Client: The target is the HTH-type transcriptional regulator BetI from Hyphomicrobiales: MAKRSIKEMRRDELMDAAIEVIGEVGLVNATVAAIAGKAGMSAGLVNHYFDSKQELLALAMRNLSNLFRKDILDILPADATPGERLRAIVDGSFSPQHFRGAKREAWMQFMMASQSEPAIRHLMRVTGARFVSNIRYAVKGLVPESEIDDVADGIAAMIDGFFWQIAADYDEEDFERARRICWRYVCLVIPSAGSAGQTARAVP

The starting design is an 81-residue minibinder: MEDPYEKYGNLYVAAKAFRNRVKEQGDEEMAAVVLRLIAKGRYKSLKKIGKDYLRGKSSREEFIERAREILASADSSDDDD

The two are predicted to dock like this:
């Protein structure tokens, strides 16, 4: 088990504080001073740990993305089949604890800013490429190689679409319904993903 | 002790909470079959056998046996429909 240095712990604290501040006041108002205050540090001390505000925001966004990925890995068996891996990606992506609060609001702020901010757009592309790459890995053994990118992009787009549709008053039934619809879509584009063998076809 | 299936309306959240309790008890075999049911999307089946176990209506061994029977089933998608 690797030990983290004091520097690494302080950087993690700052990344967590950045996510919280961004979610509370938005990207524009998420100044180094506001983030430092949330973390219990001076602004000068923060500059010791990060070369720029842009670096801090990039690492905070990567940290946010890793929290989503951690939830997926939490329900992934060590010997998971490709179908089980796809199920974990879909179900973990719709984890309620990641769809509410400061984390959700921070993600929304990054997504909106990417429309007009080239530096944020670049960060979002890198994060999105990692997410799609995880889906590609799961799809790789289930469809012809020529279809992997299109199928993976379609699944990612379906997940993203429901992320945009989720309102602040989203209840647990709506969340479960979105998860089920996404999984049904996966099974339509990859029929073998839905079972240990195959789904029996019934003819009346 | 609060039943995860009474505390949480969301079947995914309840299933994870149930699995976490089993992990905290140190029962690797039971945690593994619960994880596999989650990984295959068998949330309704897990709820049914999990509630019986949590209420004392079935033993640990009965739970594991039933879980393995469910996992042997070819119809892995029926829980969500």
């Amino acid at each position: 088990m690797a030990k983290r240095s004091i520097k690494e712990m302080r950087r993690d604290e700052l990344m967590d504080a950045a996510i919280e501040v961004i979610g509370e006041v938005g990207l524009v108002n998420a100044t180094v001073a506001a983030i430092a205050g949330k973390a219990g540090m001076s602004a000068g001390l923060v500059n010791h740990y990060f070369d720029s505000k842009q670096e801090l925001l990039a690492l905070a966004m990567r940290n946010l993305s890793n929290l989503f990925r951690k939830d997926i890995l939490d329900i992934l068996p060590a010997d998971a089949t490709p179908g089980e891996r796809l199920r974990a990606i879909v179900d973990g992506s719709f984890s309620p604890q990641h769809f509410r609060g400061a984390k959700r609001e921070a993600w929304m702020q990054f997504m909106m800013a990417s429309q007009s901010e080239p530096a944020i757009r670049h960060l979002m592309r890198v994060t999105g490429a990692r997410f799609v790459s995880n889906i590609r890995y799961a799809v790789k053994g289930l469809v012809p190689e020529s279809e992997i990118d299109d199928v993976a992009d379609g699944i990612a787009a379906m997940i993203d679409g429901f992320f945009w549709q989720i309102a602040a008053d989203y209840d647990e039934e709506d969340f479960e319904r979105a998860r089920r619809i996404c999984w049904r879509y996966v099974c339509l584009v990859i029929p073998s993903a839905g079972s240990a063998g195959q789904t029996a076809r019934a003819v009346p | 002790m609060e039943d995860p299936y009474e505390k949480y309306g969301n079947l995914y959240v309840a299933a994870k909470a149930f699995r976490n309790r089993v992990k905290e008890q140190g029962d690797e075999e039971m945690a593994a079959v619960v994880l596999r049911l989650i990984a295959k999307g068998r949330y309704k089946s897990l709820k049914k056998i999990g509630k019986d176990y949590l209420r004392g209506k079935s033993s640990r061994e009965e739970f594991i046996e039933r879980a393995r029977e469910i996992l042997a089933s070819a119809d892995s998608s029926d829980d969500d429909d």

What is the site like?

Consultant: Target I75, P77 and P96 offer nonpolar surface among acidic residues, including D71, D74, D79, E84 and D91. All structures and binding changes here are computed predictions, not laboratory measurements.

Client: Binder A39, in helix 2, rests against target P77 and E84. What does A39Y do?

Consultant: Computed binding goes down sharply, and no reliable pose emerges. The ring is probably too large for the space that alanine's methyl fills.

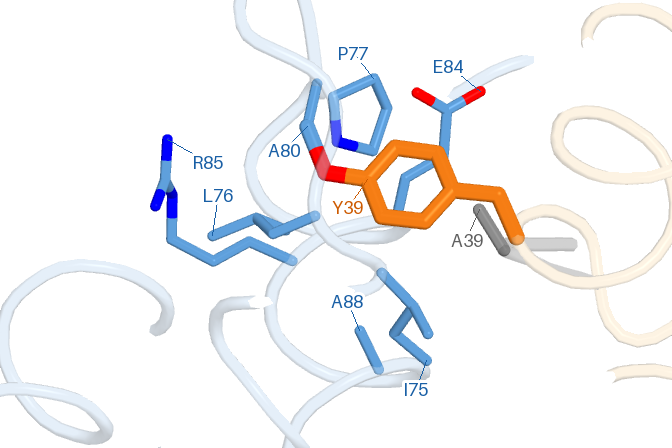
A39Y near target P77 and E84, with the old side chain gray, the new one orange and target residues blue. Here and below, any dashes link polar atoms that lie close in one sampled model; the text follows the consensus of the predictions, so the two can differ.

Client: And A74G, at a loop position without steady target contact?

Consultant: It is computed to be favorable, so this variant becomes the parent for further substitutions. G74 only grazes target S195, which explains little; added flexibility may help.

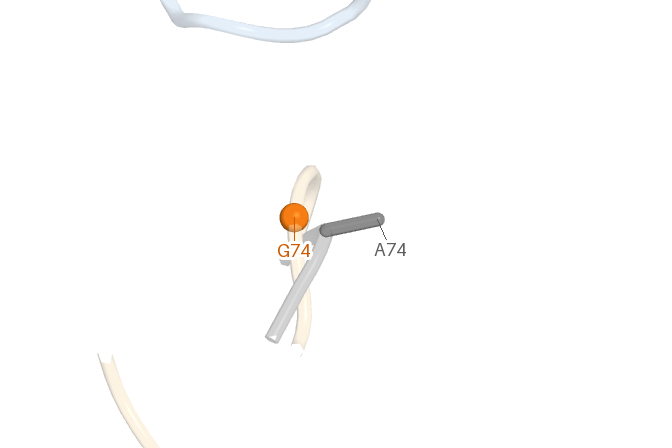
A74G, with no target residue close enough to draw.

Client: Binder Y43, in helix 3, hydrogen-bonds to target D91 and lies against it and R179. What about Y43I?

Consultant: That is computed to be strongly unfavorable, leaving the binder's placement uncertain. Isoleucine lacks both the flat ring and the hydroxyl, and either loss could matter.

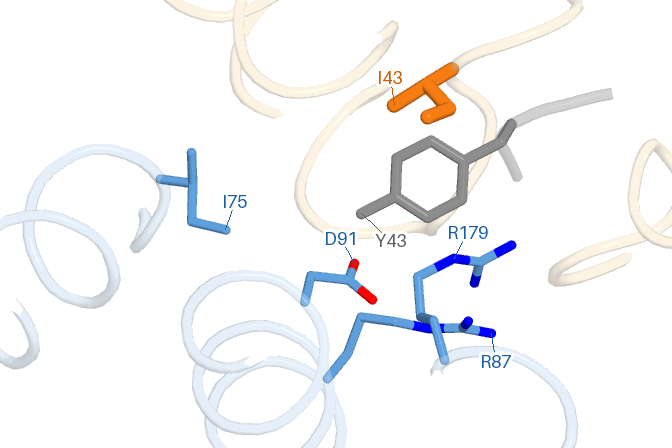
Y43I beside target D91 and R179.

Client: And Y43E, replacing that same partner of target D91?

Consultant: Computed binding drops steeply, without a dependable pose. Glutamate is polar, but would probably repel that aspartate rather than donate a hydrogen bond. Y43 stays.

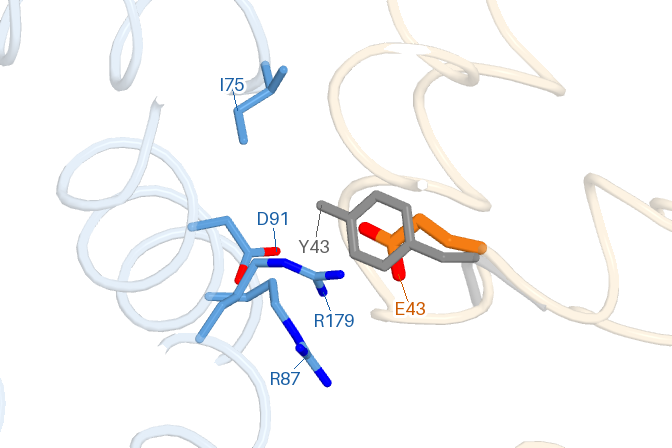
Y43E laid onto the parent's pose, near target D91 and R179.

Client: Binder Y12, in helix 1, contacts target I75, D91 and S95. How does Y12H fare?

Consultant: It is computed to be very unfavorable, and no clear docking arrangement results. Histidine's smaller, more polar ring may cover this surface poorly.

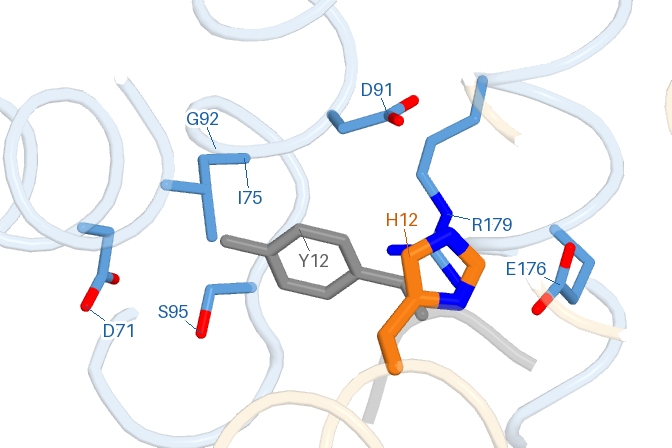
Y12H among target I75, D91 and S95.

Client: The binder's terminal D81 just brushes target R180. What about D81E?

Consultant: Computed binding is essentially unchanged, and the parent stays. E81 skims target R184 instead; keeping the charge at such a marginal contact presumably alters little.

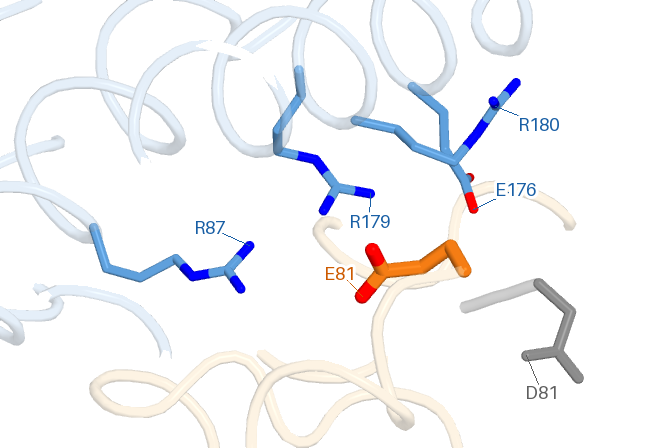
D81E near target R180, with the old binder laid onto the new pose.

Client: Binder L11, in helix 1, meets target E176 through packing and a backbone hydrogen bond, while I38, in helix 2, touches target I75. What does L11I+I38F do?

Consultant: Computed binding goes far down, with no trustworthy pose. Isoleucine's branching near the backbone or phenylalanine's bulk could disturb the fit, but their effects cannot be separated.

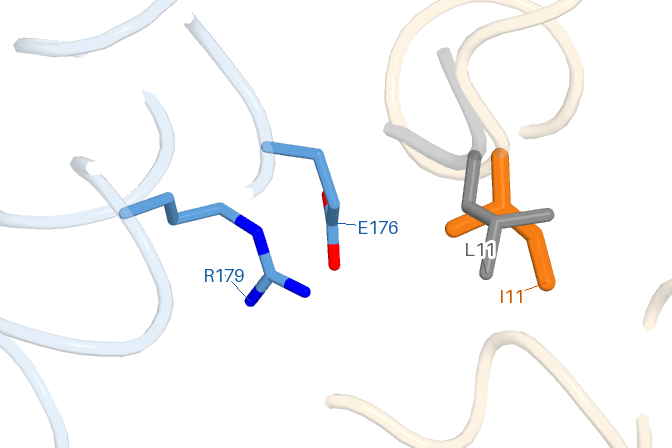
L11I near target E176 and R179.

Client: Binder K40, in helix 2, forms a salt bridge with target E84, and loop residue D75 grazes target G194 and A196. What about K40R+D75S?

Consultant: Computed binding goes up, and both enter the parent. R40 keeps the bridge, S75 lightly touches target G194, and binder S76 gains a hydrogen bond to that glycine's backbone. Arginine's broader charged group or the adjusted loop could be responsible.

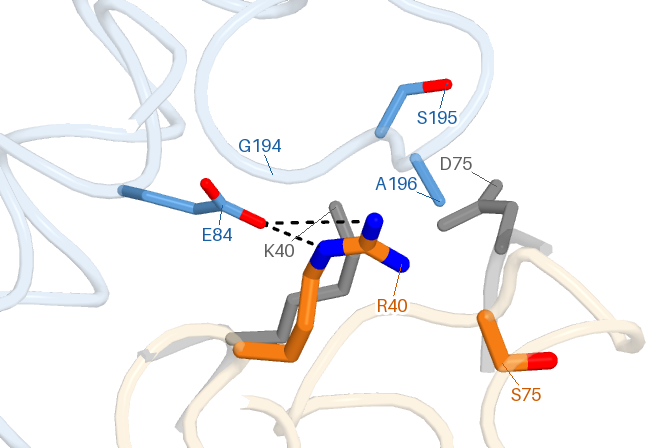
K40R+D75S with target E84, G194 and A196.

Client: Binder N10, in a loop, lies against target E172 and makes backbone-mediated hydrogen bonds with it. And N10D?

Consultant: The substitution is computed to be favorable and is carried forward. D10 forms a salt bridge with target R179. That pairing apparently outweighs losing the contacts of binder G9 and N10 with target E172, and of binder Y43 with target R179.

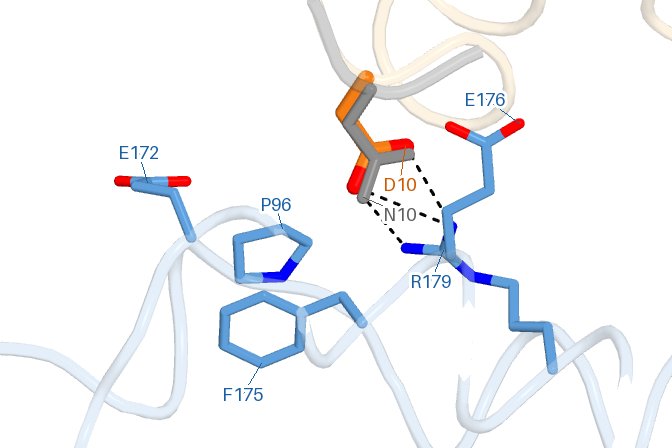
N10D with target E172 and R179.

Client: In helix 2, binder L35 covers target I75 and P77, while R36 touches target P77 and bridges to D79 and E84. What happens with L35R+R36E?

Consultant: The pair is computed to be highly unfavorable, and the binder finds no convincing position. It would put charge on nonpolar surface and an acid among acids; either could explain the loss.

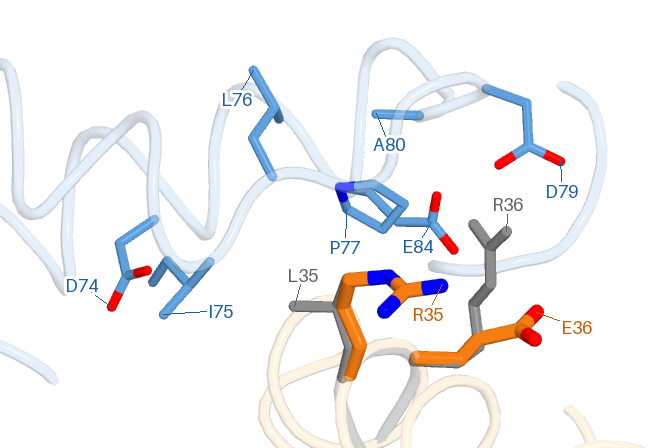
L35R+R36E laid onto the parent's pose, near target I75, P77, D79 and E84.

Client: Binder Y12 now hydrogen-bonds to target S95 and touches I75, D91 and R179; binder A39 still meets target P77 and E84. What about Y12Q+A39D?

Consultant: Computed binding falls a long way, and the pose is unresolved. Lost ring packing and a carboxylate beside target E84 are both plausible causes.

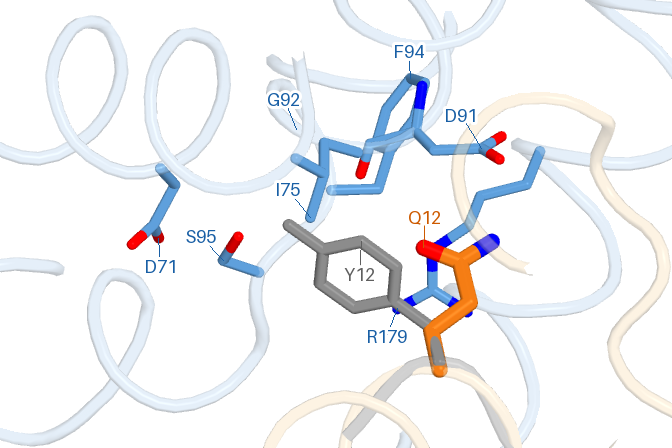
Y12Q laid onto the parent's pose, near target D91, S95 and R179.

Client: Binder R36 and A39 both touch target P77 and E84, with R36 also reaching target D79. How does R36K+A39F compare?

Consultant: It is computed to be much less favorable than the parent. K36 retains both salt bridges, and F39 touches target I75, L76, P77, E84 and A88. However, binder Y12, R19 and L35 lose contacts with target I75, D74 and P77, respectively. The ring may displace its neighbors, though lysine could contribute too.

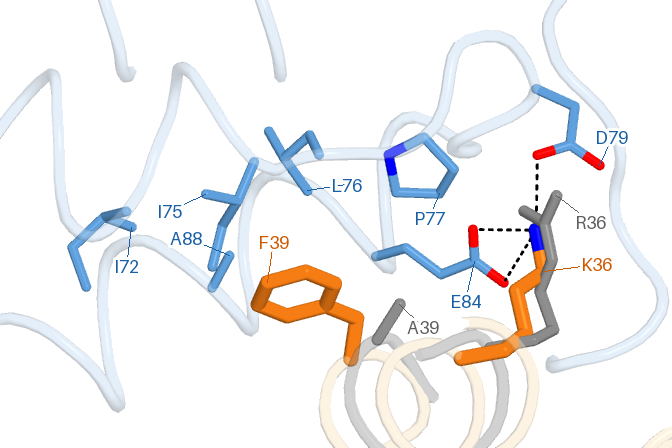
R36K+A39F with target I75, P77, D79 and E84.

Client: What about L35Y alone, replacing the leucine over target I75 and P77?

Consultant: Computed binding goes down substantially. Y35 keeps target I75 but loses P77, and new contacts from binder D10 and Y12 do not compensate. This patch seems to suit a compact aliphatic side chain.

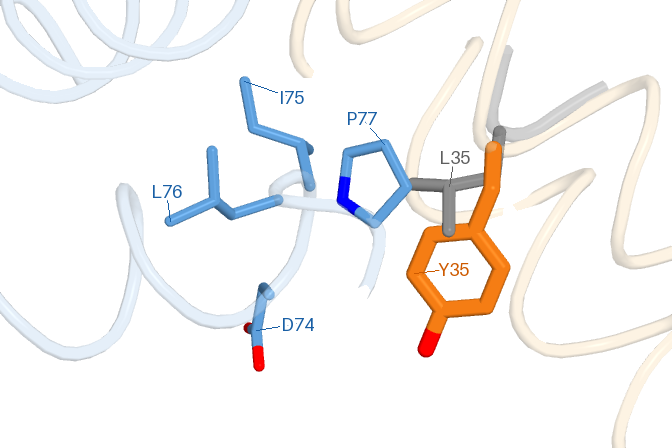
L35Y beside target I75 and P77.

Client: Binder R19, in helix 1, hydrogen-bonds to the backbone of target D74, while binder S75 has no steady contact. What does R19L+S75T do?

Consultant: Computed binding rises, making this the parent. L19 only brushes target D74, T75 has no lasting partner, and binder R36 loses packing against target E84 while keeping the salt bridge. These contacts do not explain the gain.

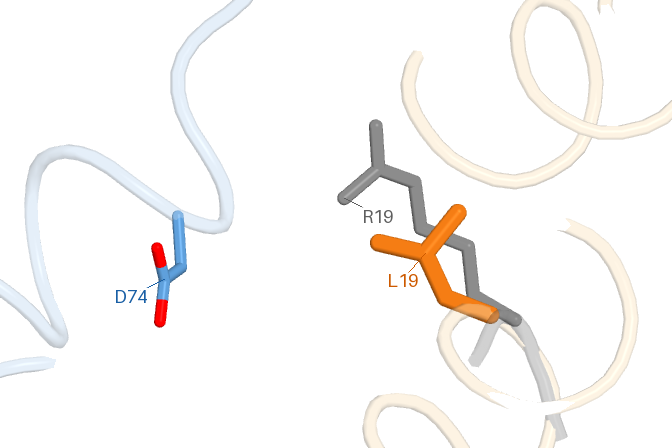
R19L beside target D74.

Client: Binder D10 pairs with target R179, and binder I38 rests on target I75. What about D10N+I38V?

Consultant: This variant is computed to be strongly unfavorable. N10 trades the salt bridge for a hydrogen bond to target E172's backbone and, along with binder L11, contacts target E176. V38 still reaches target I75. The lost bridge probably matters, given N10D's result, but the shorter valine may also cost something.

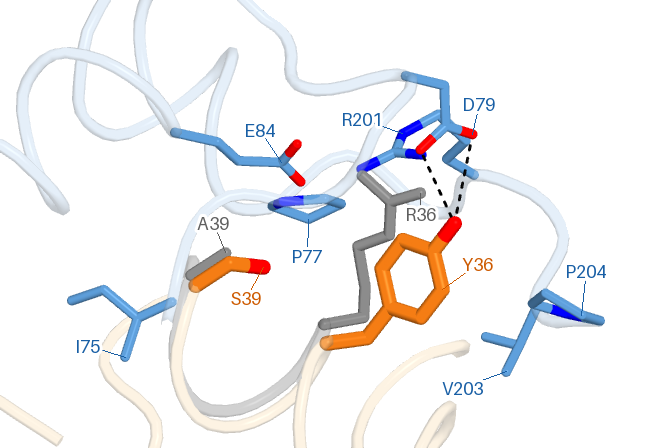
R36Y+A39S with target P77, D79 and E84.

Client: That passes over R36Y+A39S, which comes just before D10N+I38V and shares its parent. There, binder R36 bridges to target D79 and E84, and binder A39 touches target P77 and E84. How does it fare?

Consultant: Computed binding goes down heavily. Y36 hydrogen-bonds to target D79 and touches P77, V203 and P204, while S39 keeps alanine's contacts. Losing the salt bridges may be costly, as with D10N, though serine's polarity could also count. Neither variant is kept.

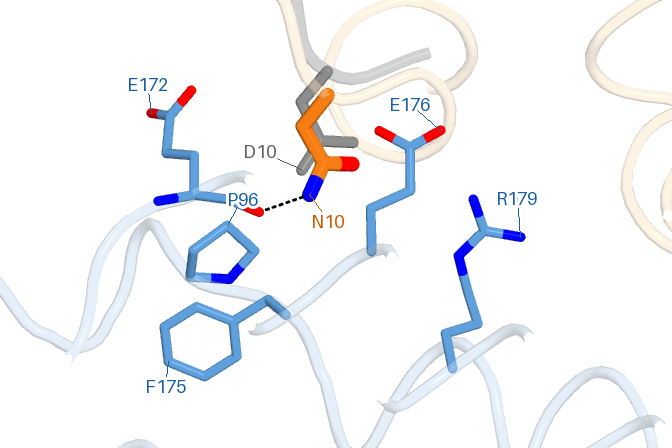
D10N with target E172, E176 and R179.

Client: Which design comes out best overall?

Consultant: The one carrying N10D+R19L+K40R+A74G+D75T, whose computed binding is far above the starting design's: MEDPYEKYGDLYVAAKAFLNRVKEQGDEEMAAVVLRLIARGRYKSLKKIGKDYLRGKSSREEFIERAREILASGTSSDDDD

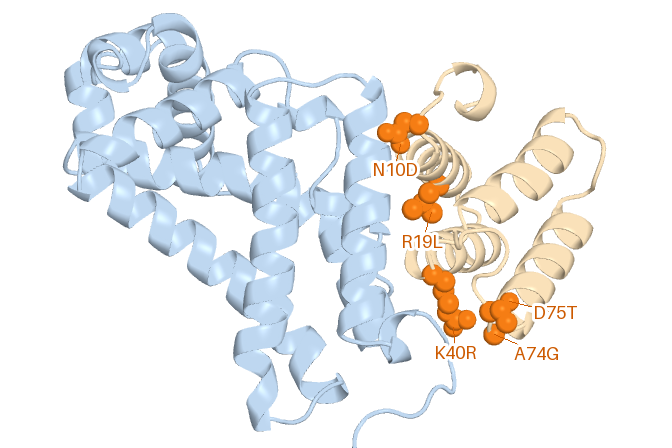
The final complex, with the target pale blue, the binder pale orange and side chains that differ from the start as orange spheres.

Client: What does this target want from a binder?

Consultant: The predictions favor compact nonpolar side chains, binder L35, I38 and A39, over target I75 and P77, with binder V13 against target P96. Tyrosines at binder positions 12 and 43 supply ring packing and hydrogen bonds to target S95 and D91, respectively.

Complementary charges surround these: binder K16 for target D71 and D74, R36 for target D79 and E84, R40 for target E84, and D10 for target R179. The predictions argue against replacing either tyrosine or putting large rings at 35 or 39. Acids facing target D79 and E84 also look best avoided, although that evidence comes only from paired substitutions.